Biochemist: Which surface of the target, a tautomerase enzyme, does this 81-residue minibinder cover?

Target: MSIIRLTVPSGSLGEKGRETVQRDLAEVLLRSEGAPDTPFFRAQLWSYLVELPAGAQTTAEDDAPRFLIDVTVPRGALSEEGKAGLVRDATATVLSAAGLTEADASRVWVLVHEQPDGTWGAGGSVIRYADLVANRPRAARRGLSRPRHRLGHTSSAVVSCPGRDQRAL

Starting binder: SDEAEELIDIVVEDIKEEYGEDLSDDQLERLRDYLRELVKESDNAMVALIAFMQAFLIKHKEFAAKGLTAADALEWFFENN

This is the structural model for those sequences.
């Protein structure tokens, strides 16, 4: 589950770029998370395009166009490599959608917001998953608010099969 | 409930589609049983399944960094039942 919000000045994206940028950003984020590209997982990735009216985006110096990408994910959803790839690929996606080049990359900022466990509400309930991934002594389970788990075994050193571990778009 | 079973089916099929070459039919049936217990202990089946999927993706990523598979990640979840 994740959120990507793109905030841009109105008219700063090309017509074709505006039609495709949300799909392209969603693909970047799914790949960066290592999530299955399926209807269920795509439904858990929310995308917002926010187009600001003239004068609503400035810098402290001027009103030259700036593009903000806010990515919100649960803590642990992105590795450091995943964050680096997300920042790089999301920047390239927005530059292309705006008809810009890498010479304008400094106009694009990407913020990764990692939500601590217990700070994500869905359907009126708080999601708790961190205890499902932590090493803990076994105890009676109670929903997702009281997980208890222990990593107790040495796994065999089996290399991941290249088959269906990752979707190519 | 019937809605809960439909959601469990969707989650299991998604895992099978993404990781099925690493997963046995026996592991997929054990996953269904694990998810039924998880949903039974929850006030909201959809939220429980979203939380499991998020936990699974985190654990799989940790295991993949160590050269381990999605099957190894599922067995890790099963070892606490």
């Amino acid at each position: 589950m994740s959120i990507i919000r793109l905030t841009v000045p109105s008219g700063s994206l090309g017509e074709k770029g505006r039609e495709t940028v949300q799909r392209d950003l969603a693909e970047v984020l799914l790949r960066s998370e290592g999530a299955p590209d399926t209807p269920f997982f795509r439904a858990q990735l929310w995308s917002y395009l926010v187009e600001l009216p003239a004068g609503a985006q400035t810098t402290a110096e001027d009103d030259a166009p700036r593009f903000l990408i806010d990515v919100t994910v649960p803590r642990g959803a992105l590795s450091e490599e995943g964050k680096a790839g997300l920042v790089r690929d999301a920047t390239a996606t927005v530059l292309s959608a705006a008809g810009l080049t890498e010479a304008d990359a400094s106009r694009v900022w990407v913020l990764v917001h990692e939500q601590p466990d217990g700070t994500w509400g869905a359907g009126g309930s708080v999601i708790r998953y961190a205890d499902l991934v932590a090493n803990r002594p076994r105890a009676a389970r109670r929903g997702l608010s009281r997980p208890r788990h222990r990593l107790g075994h040495t796994s065999s050193a089996v290399v991941s099969c290249p088959g269906r571990d990752q979707r190519a778009l | 409930s019937d809605e809960a079973e439909e959601l469990i089916d969707i989650v299991v099929e998604d895992i099978k589609e993404e990781y099925g070459e690493d997963l046995s039919d026996d592991q997929l049936e054990r996953l269904r049983d694990y998810l039924r217990e998880l949903v039974k202990e929850s006030d909201n089946a959809m939220v429980a399944l979203i939380a499991f999927m998020q936990a699974f993706l985190i654990k799989h990523k940790e295991f993949a960094a160590k050269g381990l598979t999605a099957a190894d990640a599922l067995e890790w979840f099963f070892e606490n039942n």

Structural biologist: Its first helix lies against target Pro36, Thr38, Phe40 and Phe41. Its third spans a patch including target Met1, Gln44, Gly76 and Tyr129, and its fourth reaches target Leu132 and Val133. All structures and binding outcomes here are computed, not measured. Each variant builds on the best design so far, the parent, and only improvements carry forward.

Biochemist: I'm tempted to drop glutamate 41 to aspartate with valine 47 to glycine. The glutamate grazes target Arg142; the valine meets target Ala122 and Ile127. Would I miss a better binder?

Structural biologist: No, predicted binding is about the same. Binder Asp41 has no steady partner and Gly47 only brushes target Ile127, so the valine's packing seems dispensable.

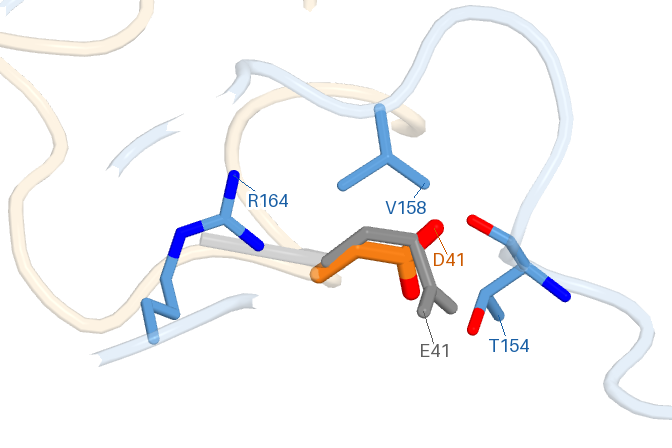
Glutamate 41 (gray) to aspartate (orange), with target Thr154, Val158 and Arg164 (blue). Here and below, any dashes link polar atoms that lie close in one sampled model; the discussion ignores those that don't recur across predictions.

Biochemist: Take valine 47 to serine with asparagine 80 to phenylalanine, whose asparagine skims target Arg138 and Arg141 from the binder's tail. Is the complex more or less stable?

Structural biologist: About equally stable, as modelled. Binder Phe80 rests on target Asn135, while Ser47 keeps only glancing contacts; the changes may offset each other.

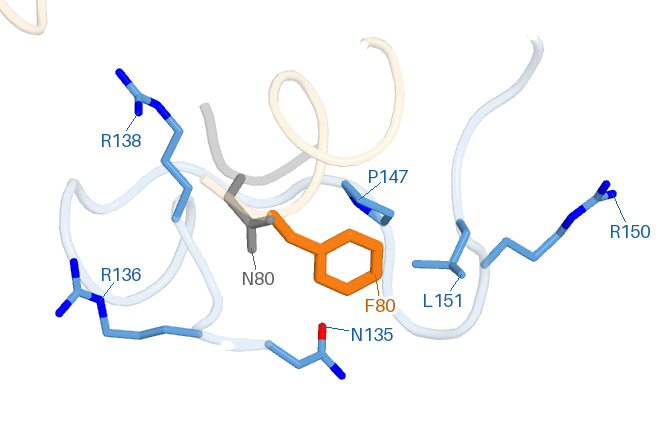
Asparagine 80 to phenylalanine, with target Asn135, Arg136 and Arg138.

Biochemist: Would tryptophan 76 to aspartate help engagement? That fourth-helix ring lies on target Leu132 and Val133.

Structural biologist: Yes, it is predicted to help, and this becomes the parent. Binder Asp76 hydrogen-bonds to target Asn135 in a shifted pose, suggesting this edge suits a small polar group.

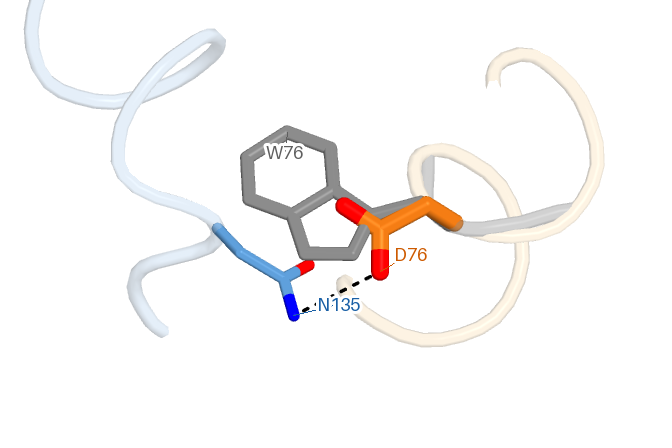
Tryptophan 76 to aspartate, with target Asn135.

Biochemist: Swap in isoleucine 50 to methionine, isoleucine 58 to valine and phenylalanine 77 to histidine. On the target, the first touches Met1 and Gln44, the second Gly76, Tyr129 and Val133, the third Leu132. Does the hold change?

Structural biologist: Yes, the predicted hold weakens. Binder Met50 adds target Ile127 and His77 bonds to target Leu132's backbone, but binder Val58 loses target Tyr129, and binder Gln54 loses its hydrogen bond to target Met1. The third helix may sit less well.

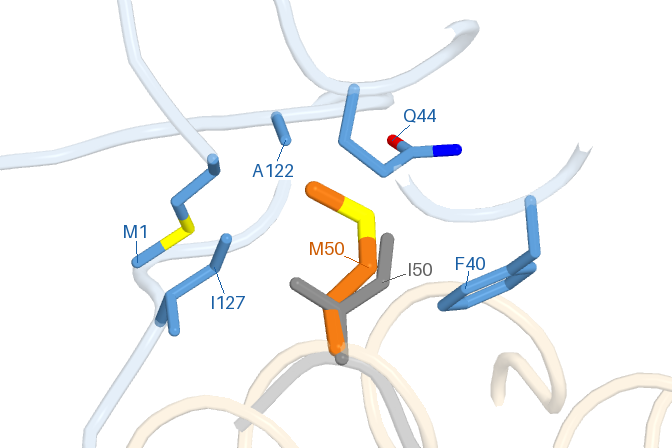
Isoleucine 50 to methionine, with target Met1, Gln44 and Ile127.

Biochemist: Keep, cut or indifferent: glutamate 13 to aspartate, at a position without steady contact, plus isoleucine 50 to histidine?

Structural biologist: Cut; predicted binding is far worse. Binder His50 hydrogen-bonds to target Gln44, but binder Gln54 again loses its bond to target Met1. A polar ring may suit this largely greasy patch poorly.

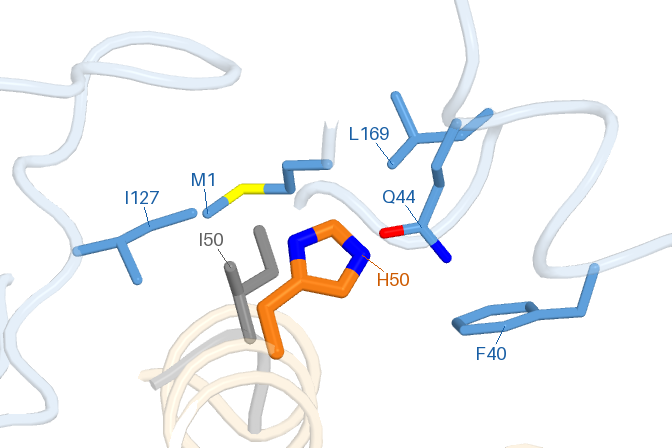
Isoleucine 50 to histidine, with target Met1, Phe40 and Gln44.

Biochemist: Would I miss anything by dropping glutamate 18 to tryptophan with aspartate 43 to tyrosine? The glutamate touches target Pro36; the loop aspartate has no steady partner.

Structural biologist: No, computed binding is similar, though the pose differs. Binder Trp18 grazes target Val158 and its neighbours, while binder Tyr43 forms a backbone hydrogen bond with target Gly34, perhaps compensating.

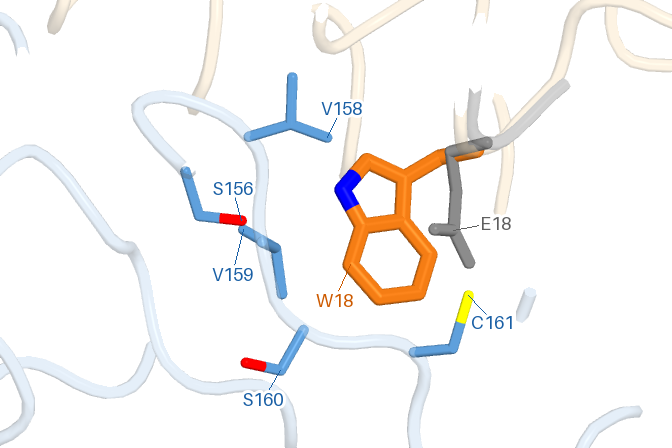
Glutamate 18 to tryptophan, with target Ser156, Val158 and Val159.

Biochemist: How stable is the complex with glutamate 18 to lysine, tyrosine 19 to phenylalanine and asparagine 80 to tyrosine? The old tyrosine skims target Gly34 and Pro36; the asparagine now hydrogen-bonds to target Asn135.

Structural biologist: More stable in the prediction, so all three carry forward. Binder Lys18 lies along target Gly34, Ala35 and Pro36, while Phe19 and Tyr80 make only light contact. Lysine's long chain may cover that loop better, though its contribution isn't isolated.

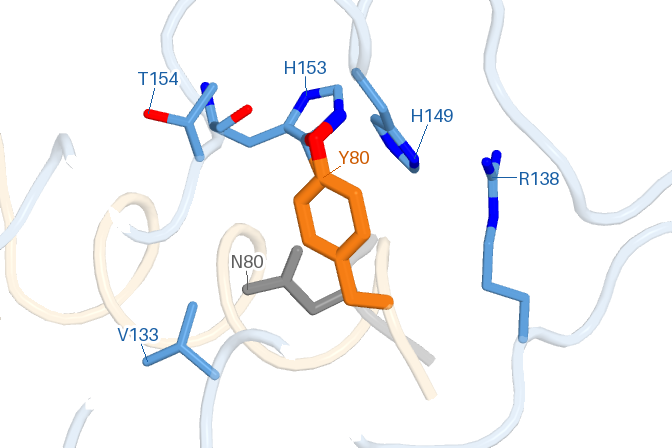
Asparagine 80 to tyrosine, with target Val133, Arg138 and His149.

Biochemist: Would aspartate 14 to leucine with glutamate 62 to methionine aid engagement? The aspartate touches target Pro36 and hydrogen-bonds to Thr38; the glutamate lacks steady contact.

Structural biologist: No, it is expected to hinder it greatly. No reliable pose emerges, so new contacts are unknown. Leucine may be too bulky beside that target loop.

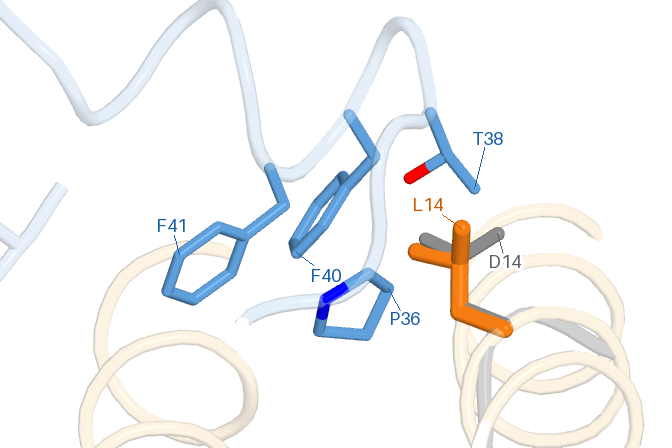
Aspartate 14 to leucine, overlaid on the parent's pose, with target Pro36, Thr38 and Phe41.

Biochemist: Does the hold change with valine 47 to phenylalanine and isoleucine 50 to histidine? The valine now meets target Leu169; the isoleucine, target Met1, Phe40 and Gln44.

Structural biologist: Yes, the predicted hold falls sharply, and the binder cannot be placed with confidence. Both variants containing binder His50 fare badly, which casts suspicion on it without clearing the phenylalanine.

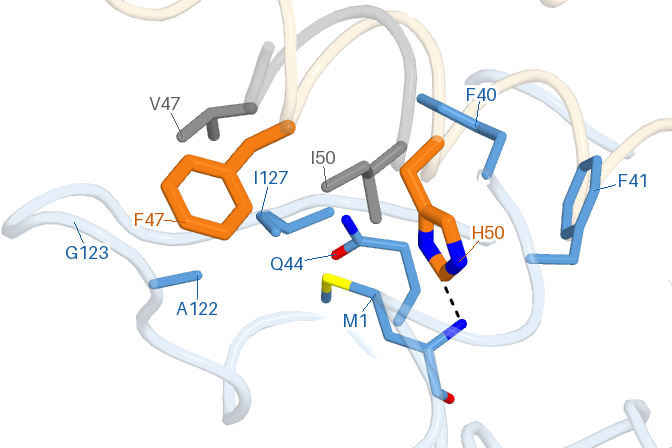
Isoleucine 50 to histidine and valine 47 to phenylalanine, with target Met1, Phe40, Gln44 and Ala122.

Biochemist: Your call on isoleucine 10 to glutamate with methionine 53 to serine? The originals rest on target Phe40 and Phe41, respectively.

Structural biologist: Keep; predicted binding improves, giving a new parent. Binder Glu10 hydrogen-bonds to target Phe40's backbone, and binder Ser53 still meets target Phe41. Either the added bond or the reduced bulk could be responsible.

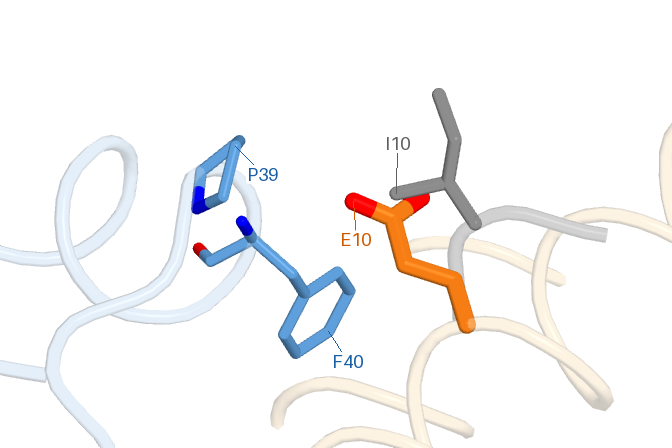
Isoleucine 10 to glutamate, with target Pro39 and Phe40.

Biochemist: Suppose I drop aspartate 14 to serine with glutamate 17 to glutamine. The aspartate contacts target Pro36, Thr38 and Phe41; the glutamate grazes Thr38. Would I miss a better binder?

Structural biologist: Yes, it is predicted to bind better, and both join the parent. Binder Ser14 keeps those contacts and the hydrogen bond, while Gln17 brushes target Asp37. Removing two negative charges near that aspartate may ease repulsion.

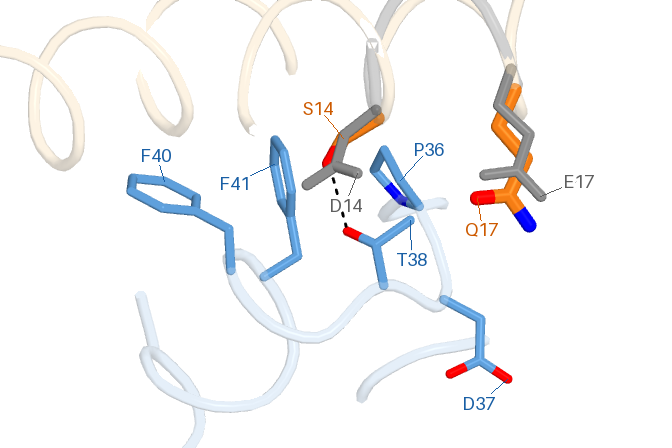
Aspartate 14 to serine and glutamate 17 to glutamine, with target Pro36, Asp37 and Thr38.

Biochemist: Is the complex more or less stable with glutamate 79 to alanine? This tail residue just reaches target Arg164.

Structural biologist: About equally stable, by prediction. The alanine skims target Arg141 instead, so the position seems peripheral.

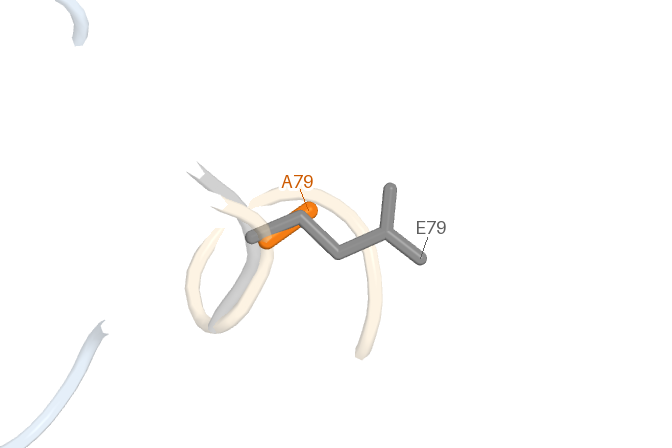
Glutamate 79 to alanine, with no target residue close enough to draw.

Biochemist: Would glutamate 41 to glutamine with aspartate 76 to tryptophan help engagement? The originals now lightly touch target Thr154 and Arg164, respectively.

Structural biologist: No, modelled engagement is far worse. Binder Gln41 has no steady partner, Trp76 only grazes target His153 and Ser155, and binder Lys61 loses target Leu78. Restored bulk is the likelier cause, since removing that tryptophan alone helps.

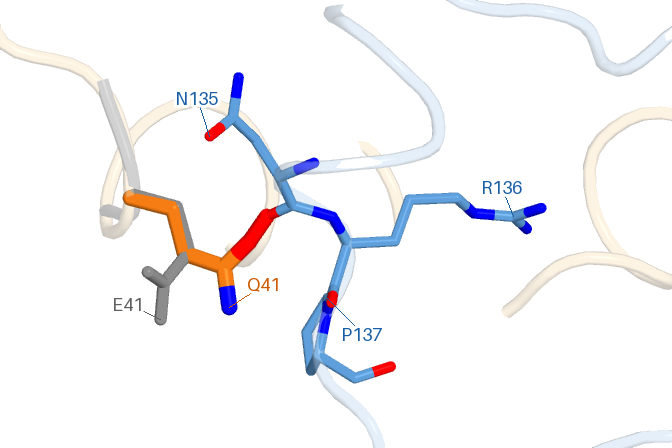
Glutamate 41 to glutamine, with target Asn135, Arg136 and Pro137.

Biochemist: Does it hold differently with lysine 18 to valine and isoleucine 58 to tyrosine? The lysine covers target Gly34 through Pro36; the isoleucine meets target Gly76 and Leu169.

Structural biologist: Yes, it loses much of its predicted hold. Binder Tyr58 hydrogen-bonds to target Arg75's backbone, but binder Val18 retains only target Pro36, and packing at target Met1 and Ile127 thins. Those losses apparently outweigh the gain.

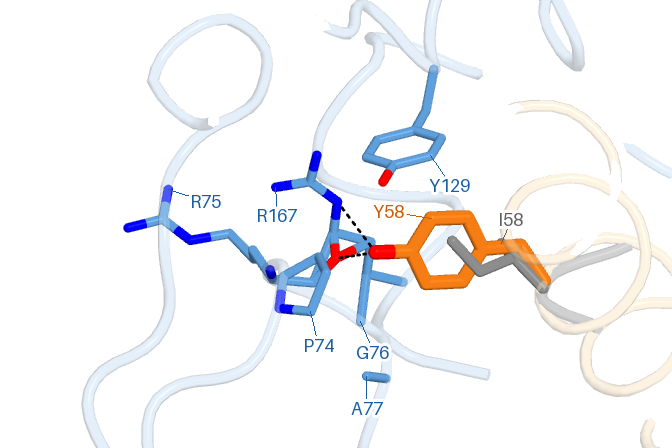
Isoleucine 58 to tyrosine, with target Arg75, Gly76, Ala77 and Tyr129.

Biochemist: Give me a call on glutamate 37 to serine, valine 47 to methionine and isoleucine 58 to aspartate. The glutamate lacks steady contact, the valine touches target Ala122, and the isoleucine sits as before.

Structural biologist: Cut; predicted binding worsens. Binder Met47 adds target Ile127, but binder Asp58 scarcely reaches the target's Gly76 loop. A short, charged side chain probably cannot replace isoleucine's packing.

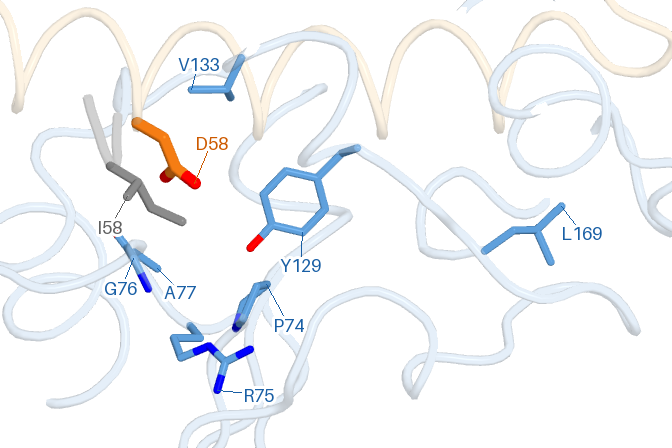
Isoleucine 58 to aspartate, with target Arg75, Gly76 and Tyr129.

Biochemist: I'm tempted to drop serine 14 to proline, where the serine hydrogen-bonds to target Thr38. Would I lose a better binder?

Structural biologist: No, expected binding is about the same. Proline loses the bond but still nestles against target Pro36, Thr38 and Phe41. Compact fit may matter more, or contacts gained elsewhere may compensate.

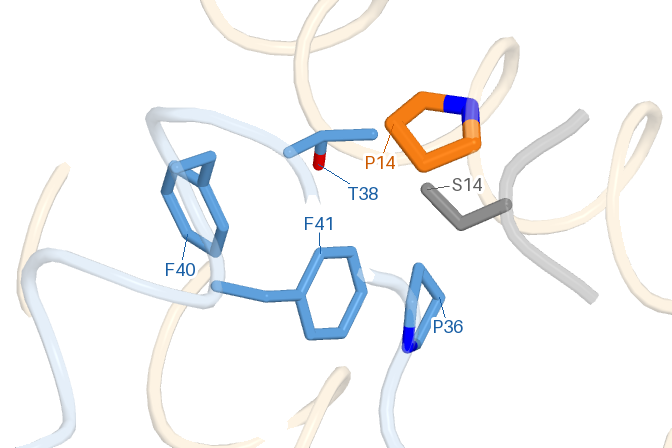
Serine 14 to proline, with target Pro36, Thr38 and Phe41.

Biochemist: More or less stable with isoleucine 15 to alanine and phenylalanine 52 to tyrosine? The originals brush target Pro36 and Leu132, respectively.

Structural biologist: Less stable, as computed. Binder Ala15 has no steady contact and Tyr52 still grazes target Leu132. These contacts explain little; the binder's own helix packing may suffer.

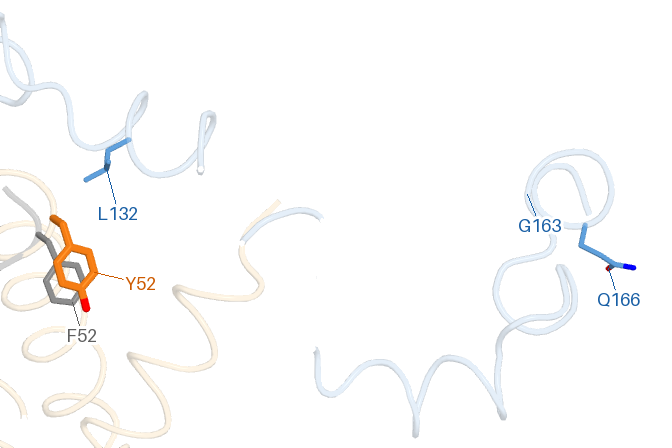
Phenylalanine 52 to tyrosine, with target Leu132, Gly163 and Gln166.

Biochemist: Would serine 42 to alanine with alanine 71 to glycine help engagement? The loop serine skims target Val159; the fourth-helix alanine has no steady partner.

Structural biologist: No, predicted engagement seems unaffected, probably because neither new residue makes steady contact.

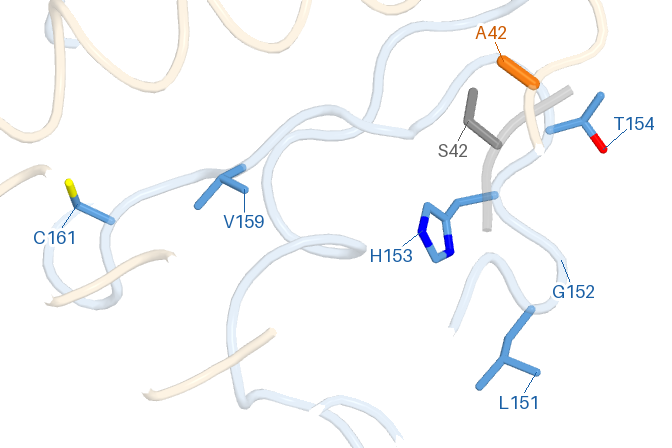
Serine 42 to alanine, with target His153, Thr154 and Val159.

Biochemist: Which design comes out best?

Structural biologist: The parent carrying Glu10, Ser14, Gln17, Lys18, Phe19, Ser53, Asp76 and Tyr80. It is predicted to bind far better than the start, with a confidently modelled interface.

Its sequence: SDEAEELIDEVVESIKQKFGEDLSDDQLERLRDYLRELVKESDNAMVALIAFSQAFLIKHKEFAAKGLTAADALEDFFEYN

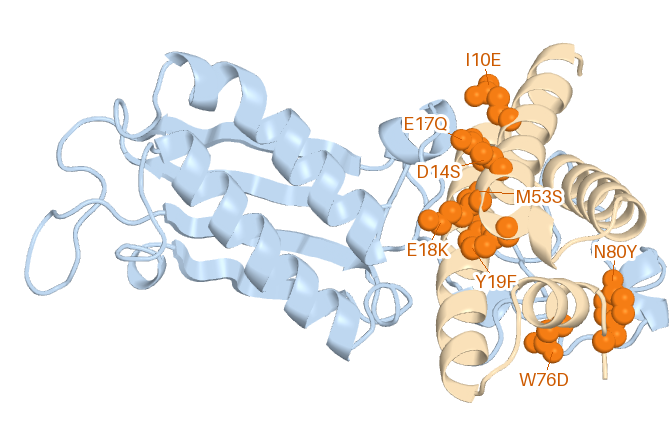
The final complex, with the target pale blue, the binder pale orange and substituted side chains as orange spheres.

Biochemist: So what does this target want from a binder?

Structural biologist: On the binder's first helix, the predictions favor Val11 against target Phe40, a compact residue at 14 beside target Thr38, neutral side chains near target Asp37, and Lys18 along target Gly34 to Pro36.

On the third helix, they favor Ile50 against target Met1 and Gln44, Ser53 and Leu57 on target Phe41, and Ile58 at target Gly76. Binder Gln54 and Lys61 hydrogen-bond to the backbones of target Met1 and Glu33, respectively. Further along, aspartate is preferred to tryptophan at 76, and binder Tyr80 lies among target Arg136, Arg141 and Arg164.

The predictions argue against leucine at binder position 14, histidine at 50, and replacing Ile58, though these lessons come from combined substitutions. An added hydrogen bond is no guarantee of improvement when it disturbs the surrounding fit.